Student: What surface does this minibinder cover on its target, a SpoIIAA-like protein from Leeuwenhoekiella?

Target: MRVEDSPLIDFIREEHRFSFGTFYFFDNFIISEINEGELFDWNKASEVIRVGQEFYGEEGQINYISNRIHDYAIKPQDWLRFLYERQLFKTFAVVTYRKTAIYNLVIERFFYKGDIFSFDSLLEAVNFIREQNALEPANDFDKLTQLYNDNSL

Starting binder: MNKKRKLNKEEKELLDAFEQLYKLIVIKKEGSDADAEQLRMIIDYFRINQPAVFYKYDEFFEEIKKQ

Predicted structure:
Amino acid sequence: MRVEDSPLIDFIREEHRFSFGTFYFFDNFIISEINEGELFDWNKASEVIRVGQEFYGEEGQINYISNRIHDYAIKPQDWLRFLYERQLFKTFAVVTYRKTAIYNLVIERFFYKGDIFSFDSLLEAVNFIREQNALEPANDFDKLTQLYNDNSL
Amino acid sequence: MNKKRKLNKEEKELLDAFEQLYKLIVIKKEGSDADAEQLRMIIDYFRINQPAVFYKYDEFFEEIKKQ
């Protein structure tokens, strides 16, 4: 499910479109959608990290969801670089939709030593972040997440 | 090369993931061009950085290329 096709569209605080993908900034998490056929590397990630630090401030950790609706590649040596910088992120989650992406994630975890949380539903990943951060139940975003989870039973 | 060693659980899971990717992308042709490029880069990385682990998969890859 793309962010644009989801109930989350009403809660986007900022949308940052790069040549390599779109990053949706919410109150306390980011969802990325990297373009088909991109080579996503550390130089590209550094641009997004800089924007995230300006938006959320430099003191906090960021909750991050990689919504892998398109197929793209990551240089294996850059997975180690992302791991080295993982202290910038409170939660790292990945949403996958295809078998190839699932097996690629097994390989990514080999580099990251299992610090990546995986889901097959975008709203499930968002609910995980809510639960991980002990979010207050009174905001509209939490209501949408809870409604989706009830319907997916 | 030195004698083959027994692979640990994590290394076996890595090789299983390689085999599944190769079957999906090359044999079944269910992958995208990006999936194929990702698989190529992964294989090239492990051939250089972990040849003892990758040795078993290298034989599998060579056999498939002959088809």
């Amino acid at each position: 499910m793309r962010v644009e096709d989801s109930p989350l569209i009403d809660f986007i605080r900022e949308e940052h479109r790069f040549s390599f993908g779109t990053f949706y900034f919410f109150d306390n998490f980011i969802i990325s959608e990297i373009n088909e056929g991109e080579l996503f590397d550390w130089n590209k990630a550094s641009e997004v990290i800089r924007v995230g630090q300006e938006f959320y401030g430099e003191e906090g950790q960021i909750n991050y969801i990689s919504n892998r609706i398109h197929d793209y590649a990551i240089k294996p040596q850059d997975w180690l670089r992302f791991l080295y910088e993982r202290q910038l992120f409170k939660t790292f989650a990945v949403v996958t939709y295809r078998k190839t992406a699932i097996y690629n994630l097994v390989i990514e975890r080999f580099f990251y030593k299992g610090d990546i949380f995986s889901f097959d539903s975008l709203l499930e990943a968002v609910n995980f972040i809510r639960e991980q951060n002990a979010l207050e139940p009174a905001n509209d975003f939490d209501k949408l997440t809870q409604l989706y989870n009830d319907n997916s039973l | 090369m030195n004698k083959k060693r027994k692979l640990n659980k994590e290394e076996k899971e890595l090789l299983d993931a390689f085999e599944q990717l190769y079957k999906l992308i090359v044999i079944k042709k269910e992958g995208s061009d990006a999936d194929a490029e990702q698989l190529r880069m992964i294989i090239d990385y492990f051939r250089i950085n972990q040849p003892a682990v990758f040795y078993k998969y290298d034989e599998f890859f060579e056999e498939i290329k002959k088809q």

Tutor: A patch of helices and neighbouring loops, met by the binder's first two helices and the loop between them. Every structure and outcome here comes from prediction, not experiment. Swapped positions are always the binder's, and the residues they touch are the target's. Each mutant is compared with the reference, the best design so far.

Student: The first mutant has A to W at position 17, Q to V at 20 and S to M at 32. The originals touch V106, Y103 and D71 respectively. Tell me what this does to affinity.

Tutor: Lowers it sharply, by prediction. No reliable binding pose emerges; tryptophan may be too bulky against the target helix.

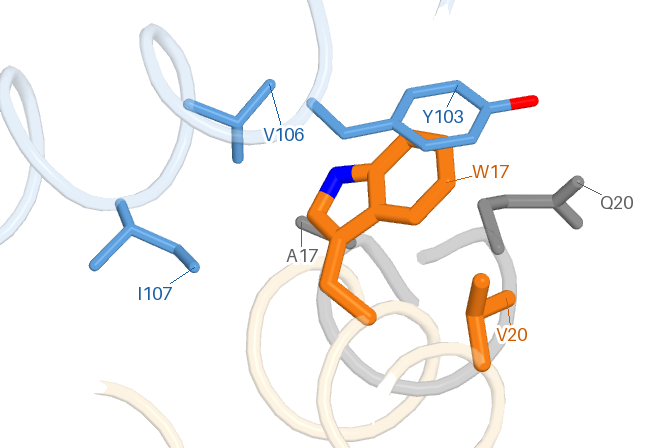
Swaps A to W at 17 and Q to V at 20, old side chains gray and new orange, with target Y103, V106 and I107 in blue. Dashes in these pictures mark polar contacts in a single prediction; the text counts only contacts that most of the models share.

Student: Take A to Y at position 17, F to I at 18 and E to Y at 30. A17 touches V106, F18 touches I107, and E30's backbone hydrogen-bonds to R98. Is binding expected to hold, grow or fall?

Tutor: Likely to fall steeply. The binder's placement becomes uncertain, perhaps again from crowding at 17.

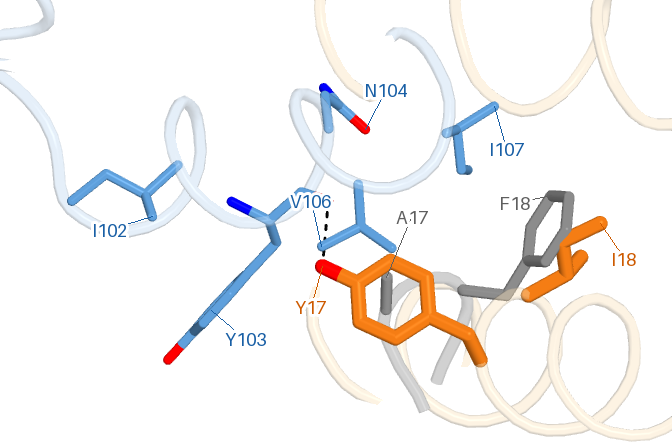
A to Y at 17 and F to I at 18, near target Y103, V106 and I107.

Student: How would binding shift with L to I at position 14, E to K at 37 and Q to N at 38? L14 touches I107 and F110, E37 has no steady partner, and Q38 touches A73 and hydrogen-bonds to I74's backbone.

Tutor: It would probably strengthen, making this the reference. All three keep their contact patterns, which leaves the gain unexplained.

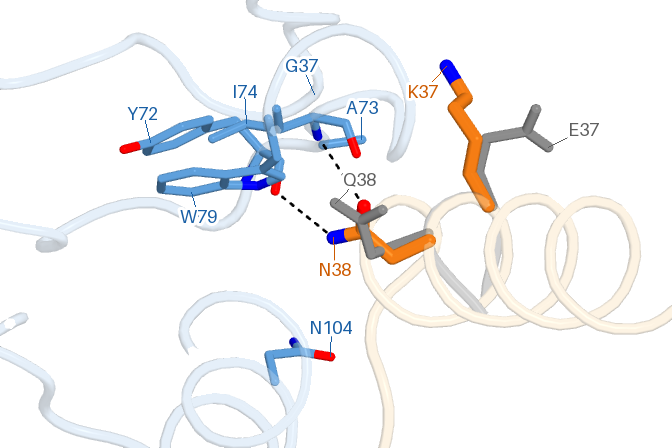
Q to N at 38 and E to K at 37, near target A73 and I74.

Student: Do I to S at position 42, F to L at 61 and I to V at 64 push affinity up or down? I42 rests on I107; the others, in helix 3, lack steady target contacts.

Tutor: Up, in the model, and all three carry forward. S42 only grazes P76 and I107, so the contacts offer no clear reason.

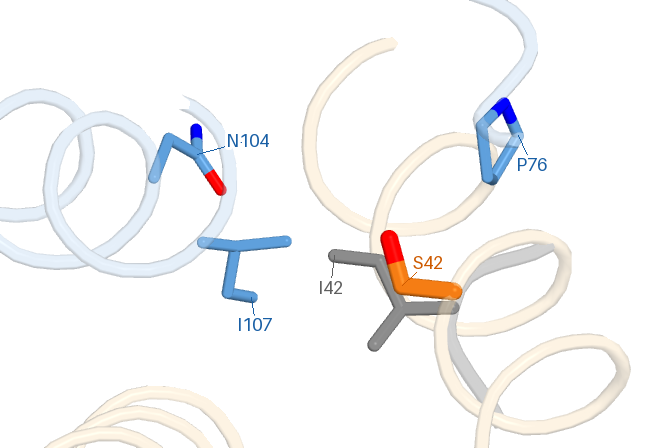
I to S at 42, near target P76, N104 and I107.

Student: Tell me what A to Q at position 17 and Q to T at 50 do. A17 now touches Y103 and V106, and loop residue Q50 touches F110.

Tutor: They lower predicted affinity greatly. The binder shifts, Q17 meets V106 and F110, and T50 loses contact. Possibly the longer side chain at 17 displaces helix 1.

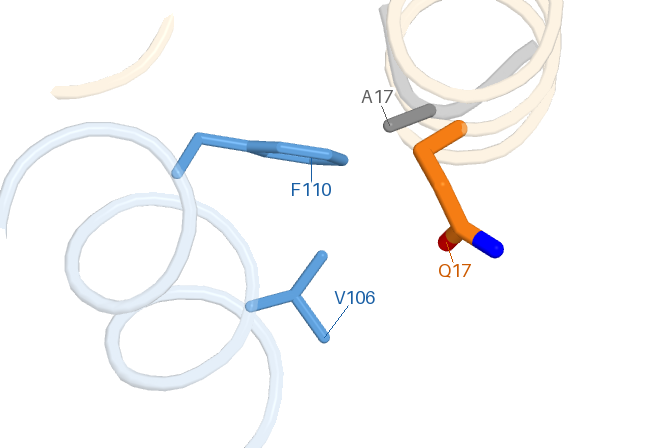
A to Q at 17, near target V106 and F110, with the old binder overlaid on the new pose.

Student: Should L to S at position 21 and Y to H at 45 keep, gain or lose binding? L21 lies against T100 and Y103, Y45 against P76, Q77 and F111.

Tutor: Likely to lose a great deal. S21 just brushes Y103, and H45 lets go of Q77. Both probably bury less nonpolar surface.

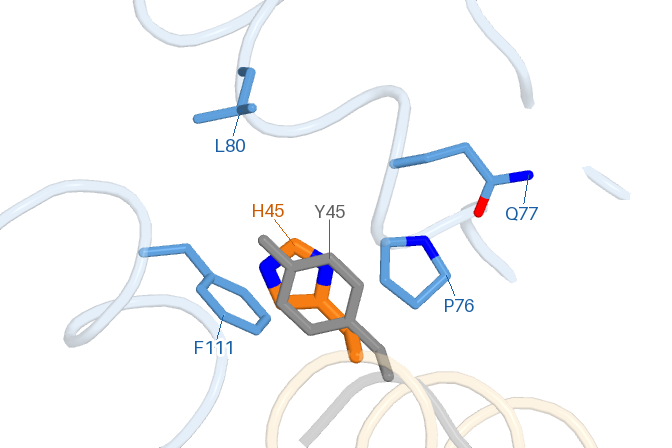
Y to H at 45, near target P76, Q77 and F111.

Student: How would binding respond to I to L at position 14, A to I at 17 and S to D at 32? I14 now touches V106 and F110, A17 touches Y103 and V106, and S32 hydrogen-bonds to D71 and R98.

Tutor: It would likely weaken severely, with no dependable pose. Isoleucine may crowd position 17, and aspartate may repel target D71.

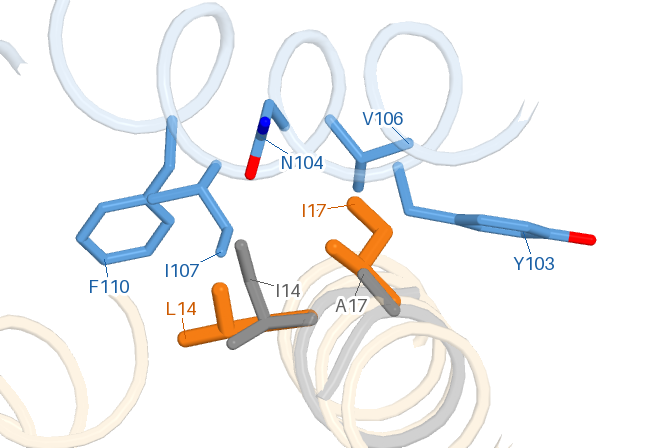
A to I at 17 and I to L at 14, overlaid on the earlier pose near target Y103, V106 and F110.

Student: Up or down for I to V at position 25, A to E at 34 and F to Y at 46? I25 grazes T100, A34 touches D71 and Y72, and F46 touches I107, F110 and F111.

Tutor: Far down, as computed. V25 still grazes T100, E34 meets G37 and D71, and Y46 loses I107. An acid beside an acid, or a hydroxyl in a greasy patch, could be responsible.

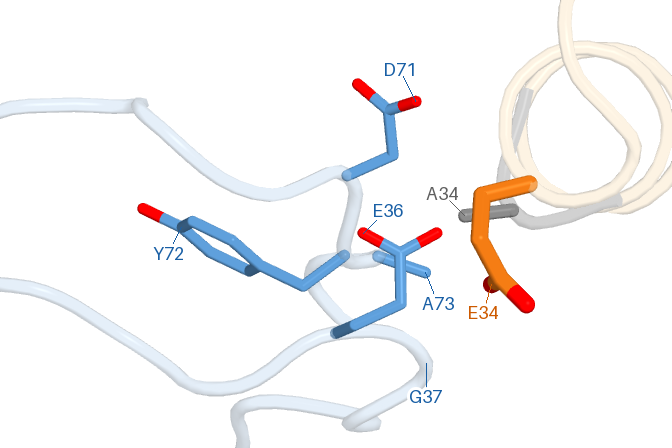
A to E at 34, near target G37, D71 and Y72.

Student: Tell me the effect of F to N at position 18, L to D at 24 and N to I at 38. F18 touches I107; L24 covers K99, T100 and Y103; N38 touches A73 and hydrogen-bonds to the Y72 and I74 backbone.

Tutor: Much lower predicted affinity. N18 loses contact, D24 scarcely reaches the target, and I38 touches A73 and N104 without those bonds. Lost packing and lost hydrogen bonds may both matter.

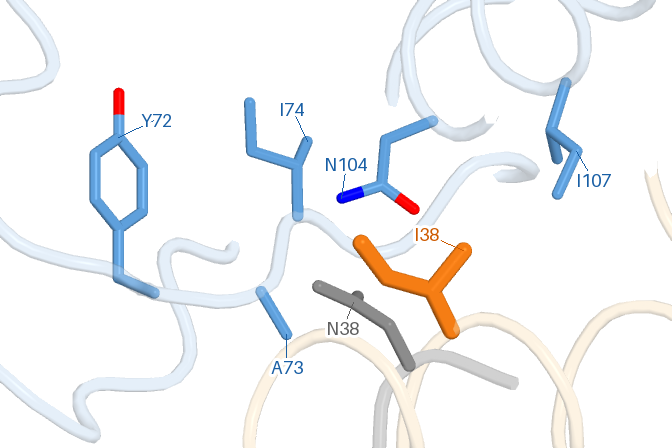
N to I at 38, near target Y72, A73, I74 and N104.

Student: Is binding kept, gained or lost with S to E at position 32 and F to G at 46? S32 bonds to D71 and R98; F46 covers I107, F110 and F111.

Tutor: A heavy loss is likely, and no pose is convincing. Glycine presumably leaves the hydrophobic patch bare, while glutamate may repel target D71.

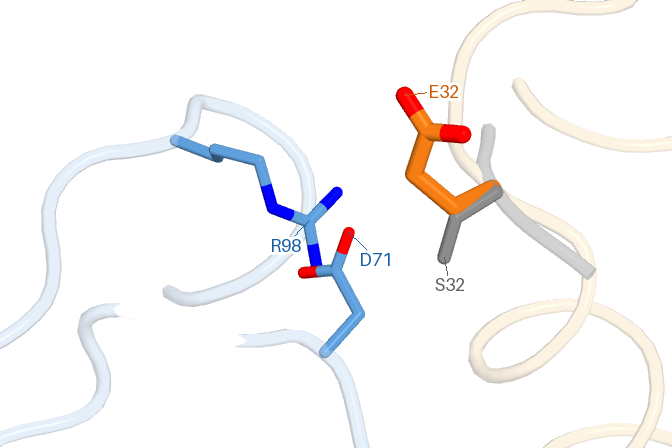
S to E at 32, near target D71 and R98.

Student: How would binding shift with I to E at position 14, D to T at 35 and Q to M at 50? I14 touches V106 and F110, and Q50 touches F110. D35, near D71, forms a salt bridge with R98 and hydrogen-bonds to T100.

Tutor: It would likely weaken. The binder moves: E14 retains only F110, T35 bonds to N104 instead, and M50 has no steady partner. Charge probably suits the nonpolar surroundings of 14 poorly.

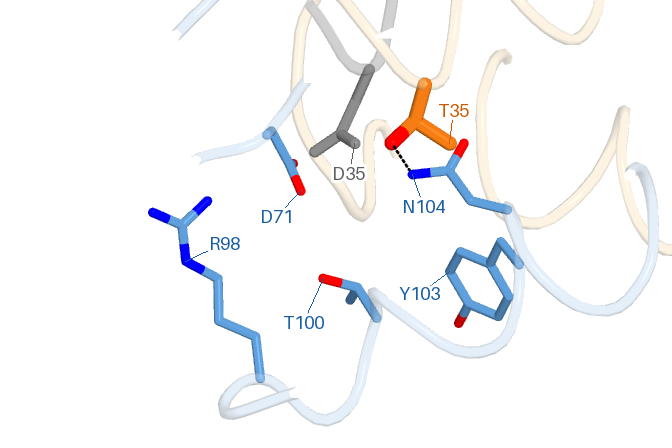
D to T at 35, near target R98, T100 and N104.

Student: Which way do A to D at position 17 and F to W at 46 push affinity? A17 sits against Y103 and V106, F46 against I107, F110 and F111.

Tutor: Steeply down, by prediction, without a trustworthy pose. Burying a charge or accommodating a larger ring could each be costly.

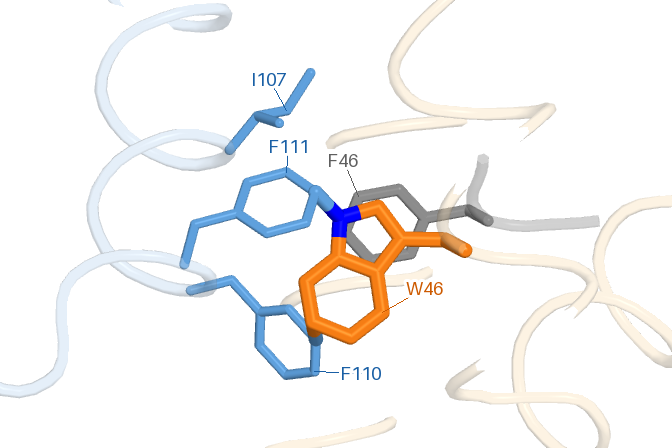
F to W at 46, near target I107, F110 and F111.

Student: Tell me what E to M at positions 13 and 30, plus S to G at 32, does. E13 grazes V106, E30's backbone bonds to R98, and S32 bonds to D71 and R98.

Tutor: Lowers modelled affinity. M13 still grazes V106, M30 touches K99, and G32 bonds to D71 through its backbone. Binder D35 also loses its salt bridge, so releasing target R98 may contribute.

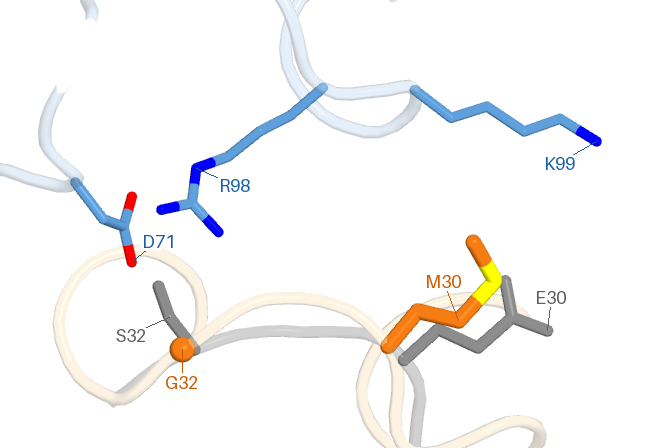
S to G at 32 and E to M at 30, near target D71, R98 and K99.

Student: Would L to V at position 21 and L to Y at 24 keep, gain or lose binding? Both leucines touch T100 and Y103, and L24 also touches K99.

Tutor: Likely to lose binding. Y24 keeps its partners, but V21 only skims Y103 and N104, suggesting valine is too short.

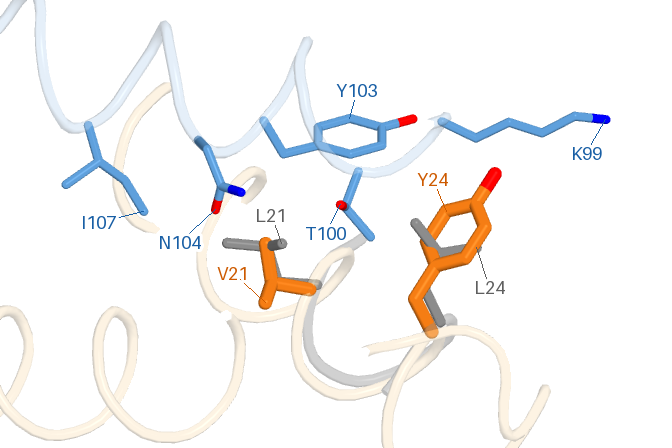
L to Y at 24 and L to V at 21, near target K99, T100 and Y103.

Student: How would binding change with A to N at position 34, K to S at 37 and N to M at 38? A34 touches D71 and Y72, K37 and N38 touch A73, and N38 bonds to the target backbone.

Tutor: It would probably weaken. N34 adds a bond to D71's backbone, but S37 loses contact and M38 keeps only A73. Methionine cannot replace the amide's hydrogen bonds, a plausible cost.

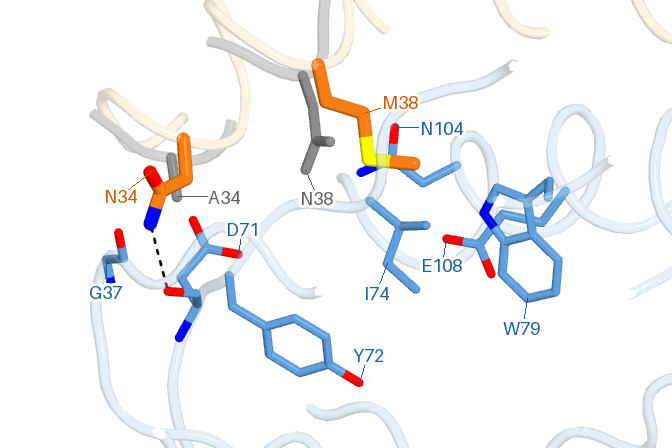
A to N at 34 and N to M at 38, near target D71, Y72 and I74.

Student: Up or down with A to S at position 17, L to K at 21 and D to N at 35? A17 and L21 flank Y103, and D35 engages R98 and T100.

Tutor: Far down, the prediction says, with no settled placement. Burying lysine or removing the salt bridge might explain it.

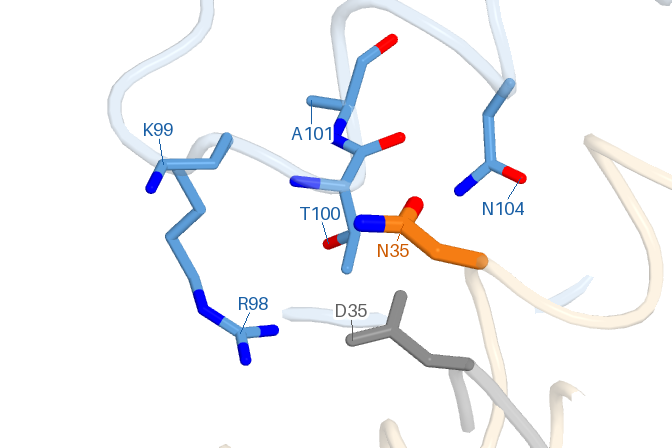
D to N at 35, overlaid on the earlier pose near target R98 and T100.

Student: Tell me what Q to E at position 20 and A to Q at 34 do to affinity. Q20 touches Y103; A34 touches D71 and Y72.

Tutor: They leave it about unchanged in the model, so the reference stays. Both keep their partners, suggesting some tolerance here.

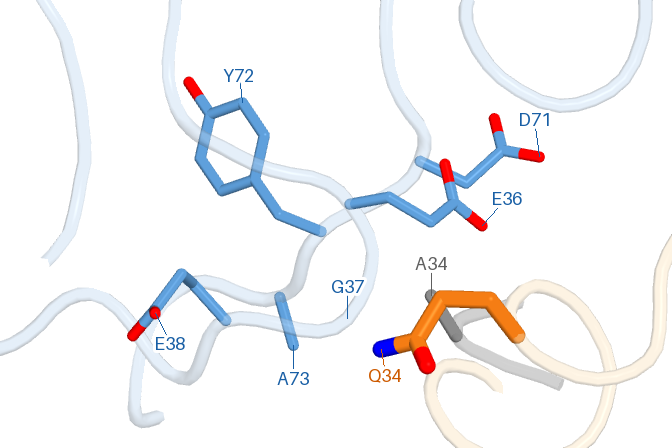
A to Q at 34, near target D71 and Y72.

Student: Should binding hold, grow or fall with E to R at position 13, F to D at 18 and A to I at 34? E13 grazes V106, F18 touches I107, and A34 touches D71 and Y72.

Tutor: Likely to fall sharply, with no reliable pose. Aspartate facing the target's nonpolar I107 is one suspect.

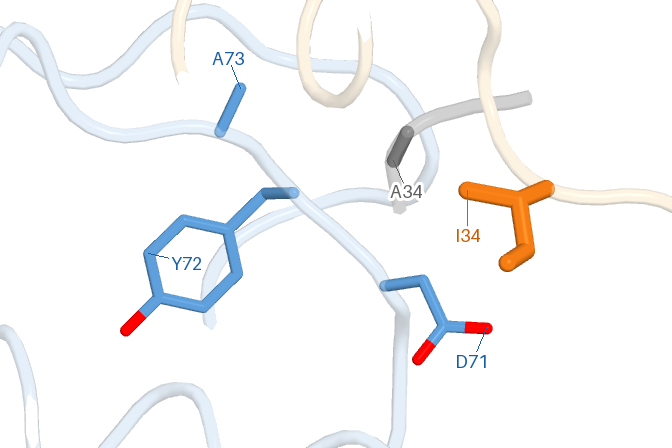
A to I at 34, overlaid on the earlier pose near target D71, Y72 and A73.

Student: How would binding shift with I to V at position 14 and F to M at 46? I14 touches V106 and F110; F46 touches I107, F110 and F111.

Tutor: It would probably strengthen, and this becomes the reference. V14 meets I107 and F110, and M46 keeps F110 and F111. Binder E11, A17 and S42 gain contacts with F110, I107 and F111 respectively. Slimmer hydrophobic side chains may let the helices settle closer.

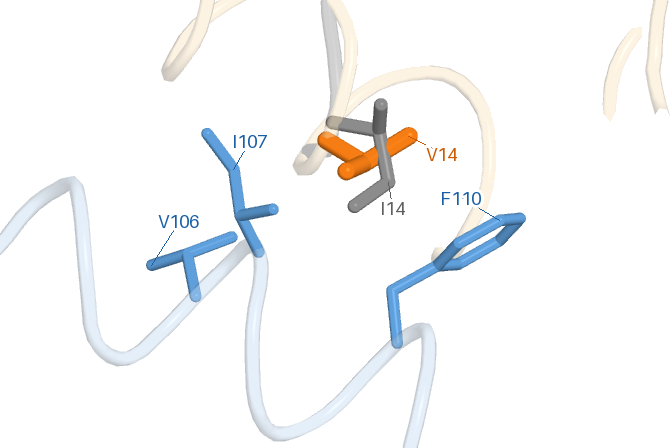
I to V at 14, near target V106, I107 and F110.

Student: Which design is best overall?

Tutor: That one, predicted to bind far better than the start. It carries V14, K37, N38, S42, M46, L61 and V64.

Final binder: MNKKRKLNKEEKEVLDAFEQLYKLIVIKKEGSDADAKNLRMSIDYMRINQPAVFYKYDEFLEEVKKQ

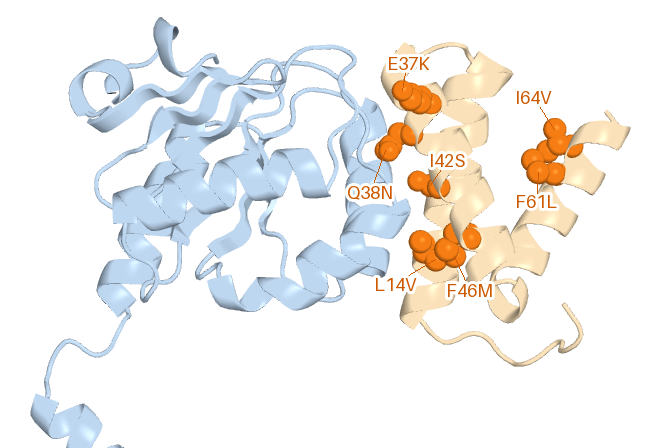
The final complex, target pale blue and binder pale orange, with side chains that differ from the start as orange spheres.

Student: What does this target want from a binder?

Tutor: Every mutant combines swaps, so single-position preferences are inferences. Along the target helix from T100 to F111, the predictions favor well-fitted nonpolar side chains: the binder's V14, small A17, F18, L21, L24 and M46, with aromatic Y45 reaching across to target P76 and Q77. Toward the target's D71 to I74 loop and T100, they favor short hydrogen-bonding side chains: the binder's S32, D35 and N38.

They disfavor anything larger than alanine at 17, shorter or charged residues at 21, polar replacements at 14, 18 and 24, acids at 32 and 34, nonpolar residues at 38, and glycine, tyrosine or tryptophan at 46.